Redesigning a nanobody against a bacterial adenylyltransferase

The target was a probable nicotinate-nucleotide adenylyltransferase from an Armatimonadota bacterium, possibly one domain of the full protein. Its site spanned helices, strands and loops, mixing arginines with aromatic side chains and exposed backbone.

Target sequence: MRRIGILGGTFDPPHLGHLWVAEGAVELLGLDRVFFVPNRSPVHRSDVVANAEDRYAMVLLATADNPAFRVSREELDREGPSYSVDTVAAFRRRYPHAELFFIAGADEAADLSTWKDVDRLLSMCRFVAAPRQGAEADAKAHPRVEVLPMDPIAVSATDVRARLESGRSVRYRVPDAVARYIDSHGLYRKPGNGQHT

Starting nanobody: QVQLQESGGGLVQPGGSLTLSCAASGYNFSEYDMGWFRQAPGKENEGVAAISSSGGYTTYADSVKGRFTISRDNAKDTVYLRMNSLKPEDTAIYYCASDADPSLRARYYDYWGQGTQVTVSS

Predicted complex (target, then binder):
Amino acid sequence: MRRIGILGGTFDPPHLGHLWVAEGAVELLGLDRVFFVPNRSPVHRSDVVANAEDRYAMVLLATADNPAFRVSREELDREGPSYSVDTVAAFRRRYPHAELFFIAGADEAADLSTWKDVDRLLSMCRFVAAPRQGAEADAKAHPRVEVLPMDPIAVSATDVRARLESGRSVRYRVPDAVARYIDSHGLYRKPGNGQHT
Amino acid sequence: QVQLQESGGGLVQPGGSLTLSCAASGYNFSEYDMGWFRQAPGKENEGVAAISSSGGYTTYADSVKGRFTISRDNAKDTVYLRMNSLKPEDTAIYYCASDADPSLRARYYDYWGQGTQVTVSS
């Protein structure tokens, strides 16, 4: 009946790679909507730069113009590490009859067997991997992963943060509204390099 | 069937106060975020306030910050909008809405009430 995508991530910051994957998923899977779900405490990372509320605000800005895209505070409002099984369980309670698609990068999907309660997670949703250059084969190592047949684009949050630290343009890597938010809030700048330009 | 019913509207003098209520039924209210919206004659629908399902996150339009307070009682399946220091420009039909994101963007909400009129006249 209803077909709902769940795109989890840190979004530090959100960028055109995230939007590219979400739009491809809408088209290829016939999704009615995709929820961007920023994490509060990423299980696999300790190097998050922007706080959770700034990341949420940036995702709202990044998704503002696409009527299929929604943002969820499910992980932000939950205490503790942001485990995907708990997020999907919350979406299953809200949408008991929907077909749920959990969308991850192919590199994240390659480690799916190490995720908390993976059998329970897979009982509640279809797990879909977005391709990344050179990562599709690794993603299919788990038999329950479905790979989206779409082209990747080469944008990453790590590269965006590095460019911002060095004062380089992020045009066409993040939406303009996100770039303005980053600048007005002083995010991703080197210490002592904080002139507003 | 999801049903949202607003109440508490009416006529009030400038500087006065009102509290709107929205009773929800037909779904698990505690799992959903709620919003208040308003529409004045000839104007676009405007987000006023939103609250997360737990009540831990709230957001407000700049035009109402410091004057309006959104709250919810999940035991009564009800969301509230306390409106203080009312101005003539607050005159509108007020709608409650429900969905998964405590957003001031109307398109994020699938479920809507019928509205309650608030009139602030000098």

Residues are numbered sequentially along each chain, without an antibody numbering scheme. All structures and binding effects here were computed, and none was measured.

In the starting model, the binder's CDR1 loop met target Arg93 and Arg94, CDR2 rested against target Tyr56 and Arg73, and CDR3 reached target Arg2, Arg33, Arg70 and nearby backbone. A script chose replacements, and each design was compared with the best so far, called the template.

Y32L+Y57I+R105S was predicted to impair binding severely. Binder Tyr32 had packed on target Arg94 and hydrogen-bonded to its backbone, binder Tyr57 had lain against target Tyr56 and Arg73, and binder Arg105 had bonded to the backbone of target Leu60. The new side chains were smaller and lacked those polar tips. No reliable pose emerged, so the loss could not be traced to any one of them.

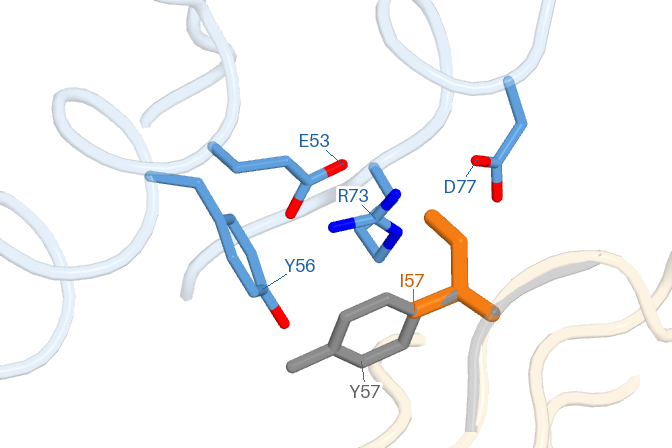
Y57I laid onto the template's pose near target Glu53, Tyr56, Arg73 and Asp77, with the old side chain gray, the new one orange and target residues blue. In every panel, a dashed line is a polar contact in that particular model; the text follows the consensus of the predictions, so the two can differ.

E31Q+D101L+D110E underperformed badly in silico. Glutamine removed the charge that binder Glu31 had paired with target Arg93, and leucine could not repeat binder Asp101's hydrogen bond to target Tyr56. Glutamate lengthened binder Asp110, which had formed salt bridges with target Arg2, Arg33 and Arg70. The model could not place this binder with confidence.

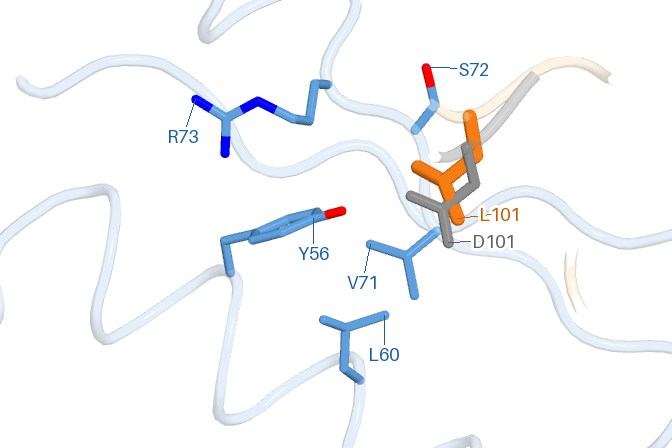
D101L beside target Tyr56, Leu60, Val71, Ser72 and Arg73.

Y32L+D101E+P102F was far inferior by the score. It gave up binder Tyr32's hydrogen bond and enlarged binder Asp101 and Pro102, which had packed on target Val71 and Arg73 respectively. Crowding was one possible cause, but the pose was too uncertain to tell.

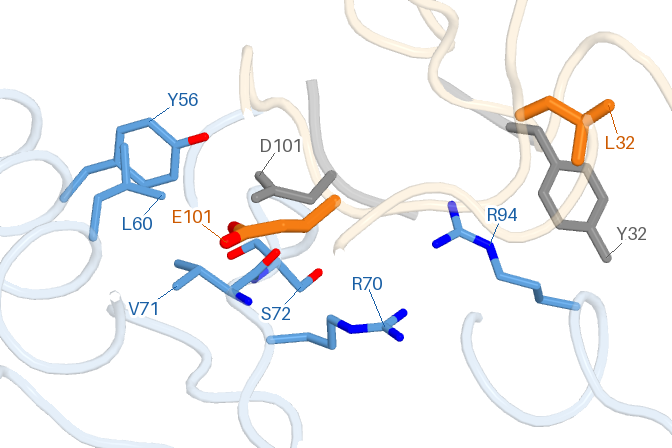
D101E and Y32L laid onto the template's pose near target Tyr56, Arg70, Val71 and Arg94.

With D99Y+Y108E+D110N, binding was predicted to be greatly impaired. Binder Asp99 and Asp110 had both formed salt bridges with target Arg33 and Arg70, and both became neutral. A new acid replacing binder Tyr108, which had packed on target Arg70, apparently did not compensate, and no dependable complex resulted.

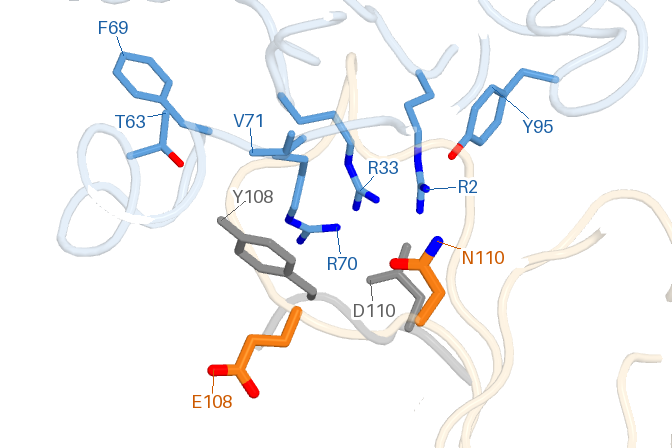
Y108E and D110N laid onto the template's pose near target Arg2, Arg33 and Arg70.

E31D+G56S+Y108D outperformed the template in silico and took its place. Binder Asp31 kept the salt bridge to target Arg93, while binder Ser56 made no lasting contact. Binder Asp108 preserved the packing and backbone hydrogen bond with target Arg70, so an aromatic ring was dispensable there. Binder Asp101 also gained contacts along target Ser72 and Arg73, although binder Tyr57 slipped off target Tyr56. Extra negative charge near the arginines may have helped, but no replacement was tested alone.

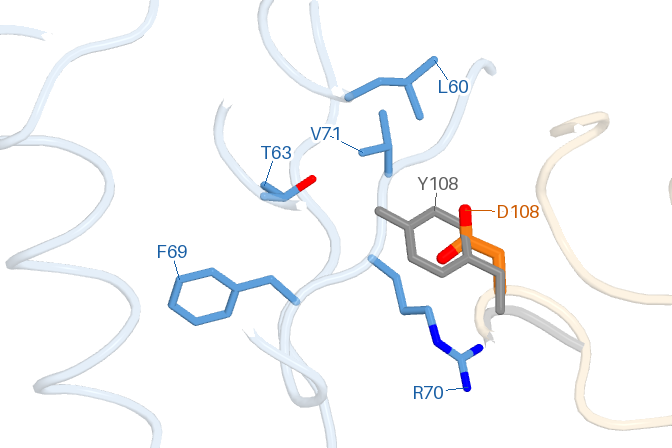
Y108D beside target Thr63, Phe69, Arg70 and Val71.

S52G+Y57F+Y109E scored as far inferior to this new template. Binder Ser52 had only grazed target Asp77, binder Tyr57 had packed on target Arg73, and binder Tyr109 had no stable contact. These modest contacts did not explain why the model no longer found a convincing pose.

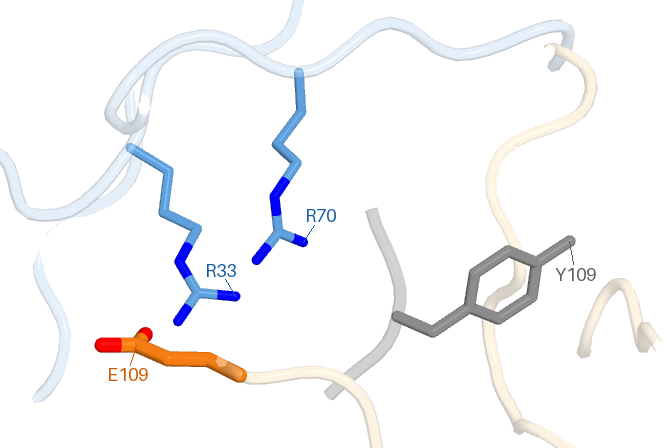
Y109E laid onto the template's pose near target Arg33 and Arg70.

S52R+D99Y+D101I was predicted to impair binding sharply. It put a long side chain at binder position 52, near target Asp77, and removed the acids that had hydrogen-bonded to target Tyr95 (binder Asp99) and target Tyr56 (binder Asp101). Added bulk and lost polar groups were both plausible causes, with no trustworthy pose to separate them.

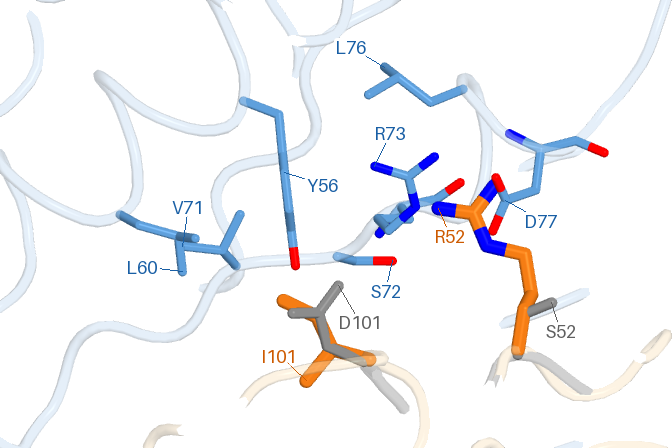
D101I and S52R laid onto the template's pose near target Tyr56, Val71, Arg73 and Asp77.

P102V alone underperformed by a wide margin in silico. Binder Pro102 had packed on target Arg73, and with valine the binder's placement became uncertain. Proline restricts the backbone, so it may have supported the shape of this particular version of CDR3.

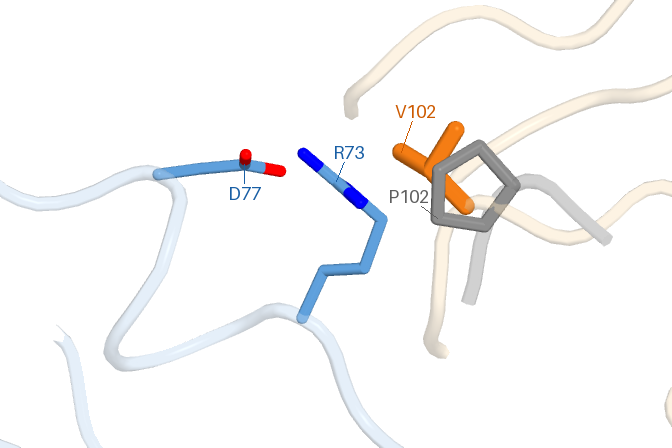
P102V beside target Arg73 and Asp77.

D101S was predicted to improve binding greatly and became the template. Binder Asp101 had contacted target Tyr56, Val71, Ser72 and Arg73, whereas serine simply hydrogen-bonded to the backbone of target Val71. Meanwhile, binder Ala100 gained packing on target Tyr95, and binder Arg107 on target Pro67. A small, neutral, polar side chain probably let the loop settle better. That fitted the poor showing of leucine, glutamate and isoleucine here, though each had come with other replacements.

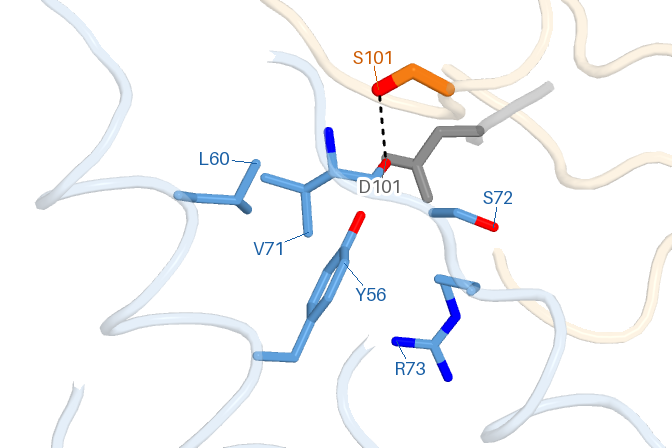
D101S beside target Tyr56, Val71, Ser72 and Arg73.

Y57T was markedly inferior by the score. In the current template, binder Tyr57 packed on both target Tyr56 and Arg73. Threonine kept the arginine contact and added a hydrogen bond to target Asp77, but lost target Tyr56. The new bond seemed a poor trade for tyrosine's reach and broad packing surface.

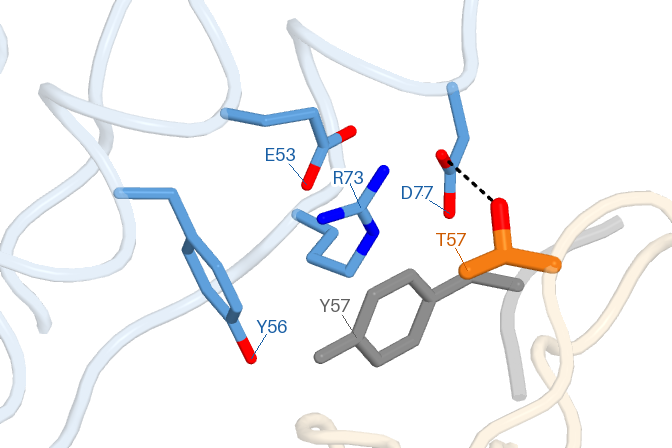
Y57T beside target Glu53, Tyr56, Arg73 and Asp77.

D99E+A100W+D110E heavily underperformed in silico and left no credible pose. The acids at binder positions 99 and 110 kept their charge but grew longer, which may have misaligned them with the target's arginines. Tryptophan may also have been too large for the spot where binder Ala100 had nestled against target Phe35, Arg94 and Tyr95.

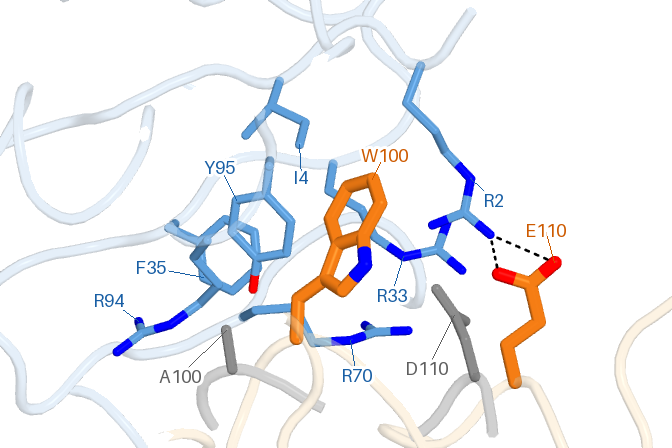
A100W and D110E beside target Arg2, Arg33, Phe35, Arg94 and Tyr95.

S54K+P102V+R107G was superior by the score and was carried forward as the template. Binder Lys54 packed on target Asp77, where serine had made no steady contact, and binder Ser56 gained a hydrogen bond to that same residue. Binder Gly107 lost arginine's packing on target Pro67 but kept the backbone hydrogen bond to target Arg70. Shedding a positive charge there may have helped. Binder Ser101 lost its bond to target Val71, and binder Val102 only brushed the target. Valine had been costly on its own in an earlier template, so its effect apparently depended on the surrounding residues. No single replacement could take the credit.

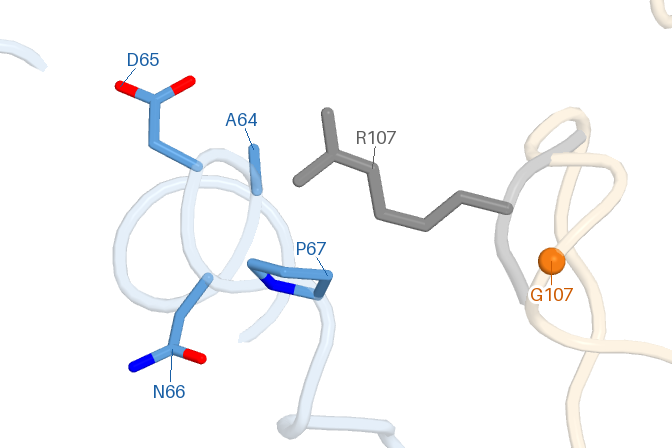
R107G beside target Ala64, Asp65, Asn66 and Pro67.

For Y57I+D108N+D110E, the prediction was strongly impaired binding. The pose shifted, with binder Ile57 leaving target Tyr56 and Arg73 for target Ala57, Leu61 and Tyr181. Binder Asn108 lost the salt bridge that aspartate had by then formed with target Arg70, and binder Glu110 held target Arg2 but lost Arg33. The shift also separated binder Asp31 from target Arg93, showing how replacements can disturb another loop.

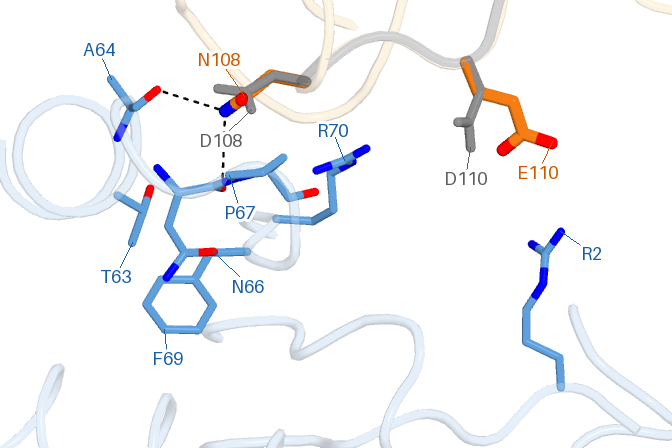
D108N and D110E near target Arg2, Asn66, Pro67 and Arg70, with the old binder laid onto the new pose.

D31N+Y32V+Y57F fell far below the template in silico. Binder Asn31 lost the salt bridge to target Arg93, and binder Val32 still packed on target Arg94 but no longer bonded to its backbone. Binder Phe57 kept tyrosine's packing partners. The contacts therefore pointed toward CDR1, without clearing the phenylalanine.

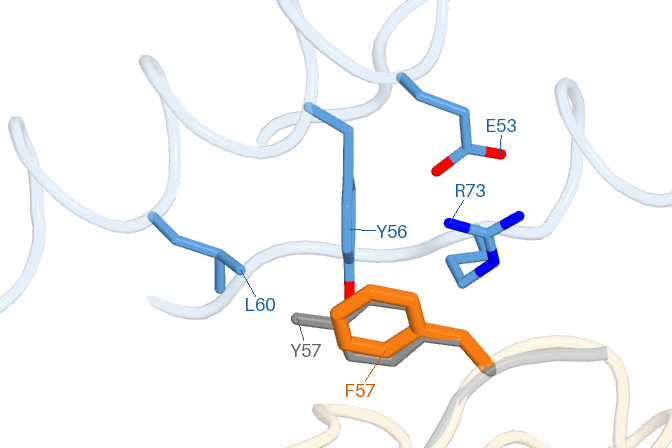
Y57F beside target Glu53, Tyr56, Leu60 and Arg73.

D31S by itself was predicted to impair binding substantially. Binder Ser31 retained the backbone hydrogen bond to target Arg94 but lost the salt bridge to target Arg93, and binder Asp99 lost its bond to target Tyr95. The charge at position 31 probably mattered, since glutamate and aspartate both made the bridge and every design with a neutral residue there fared poorly.

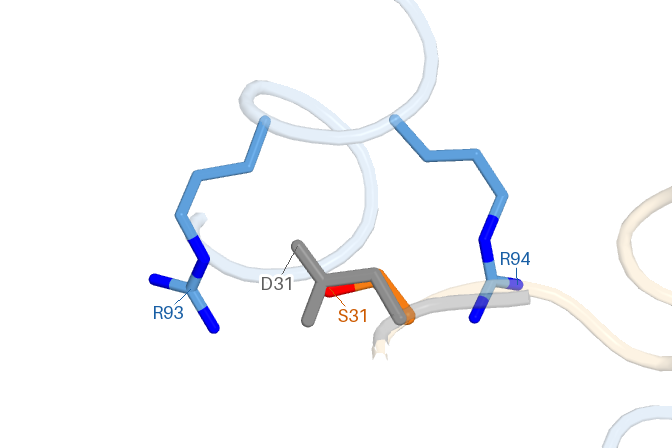
D31S beside target Arg93 and Arg94.

The best design overall was the template produced by S54K+P102V+R107G, carrying E31D+S54K+G56S+D101S+P102V+R107G+Y108D relative to the start. It was far superior to the starting nanobody by the score, and its interface was predicted with confidence.

Final sequence: QVQLQESGGGLVQPGGSLTLSCAASGYNFSDYDMGWFRQAPGKENEGVAAISSKGSYTTYADSVKGRFTISRDNAKDTVYLRMNSLKPEDTAIYYCASDASVSLRAGDYDYWGQGTQVTVSS

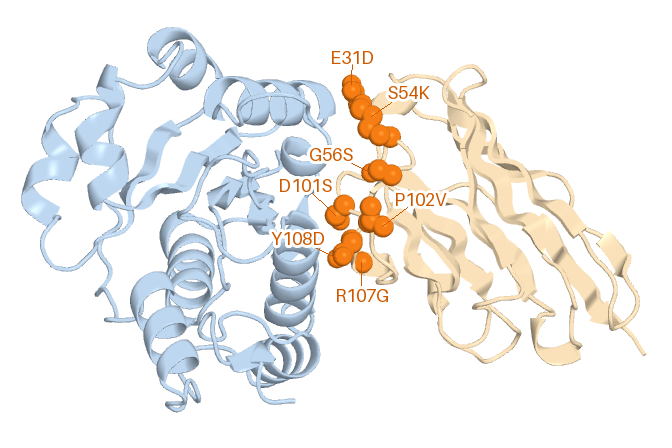
The whole final complex, with the target pale blue, the binder pale orange and side chains that differ from the start as orange spheres.

Against this target, the predictions favored well-placed acids facing the arginines: binder Asp31 for target Arg93, binder Asp99 and Asp110 for target Arg33 and Arg2, and binder Asp108 for target Arg70. They favored binder Tyr32 against target Arg94 and binder Tyr57 against target Tyr56 and Arg73. In CDR3, small residues suited positions 100, 101 and 107, with the clearest evidence for Ser101, while binder Arg105 bonded to the backbone of target Ala64, Asn66 and Phe69. Binder Lys54 and Ser56 added contacts with target Asp77, though neither was tested alone.

The predictions argued most directly against removing the charge at binder position 31 or shrinking Tyr57. They also disfavored lengthening or neutralizing Asp99 and Asp110 and adding bulk at positions 100 and 101, although that evidence came only from combined replacements.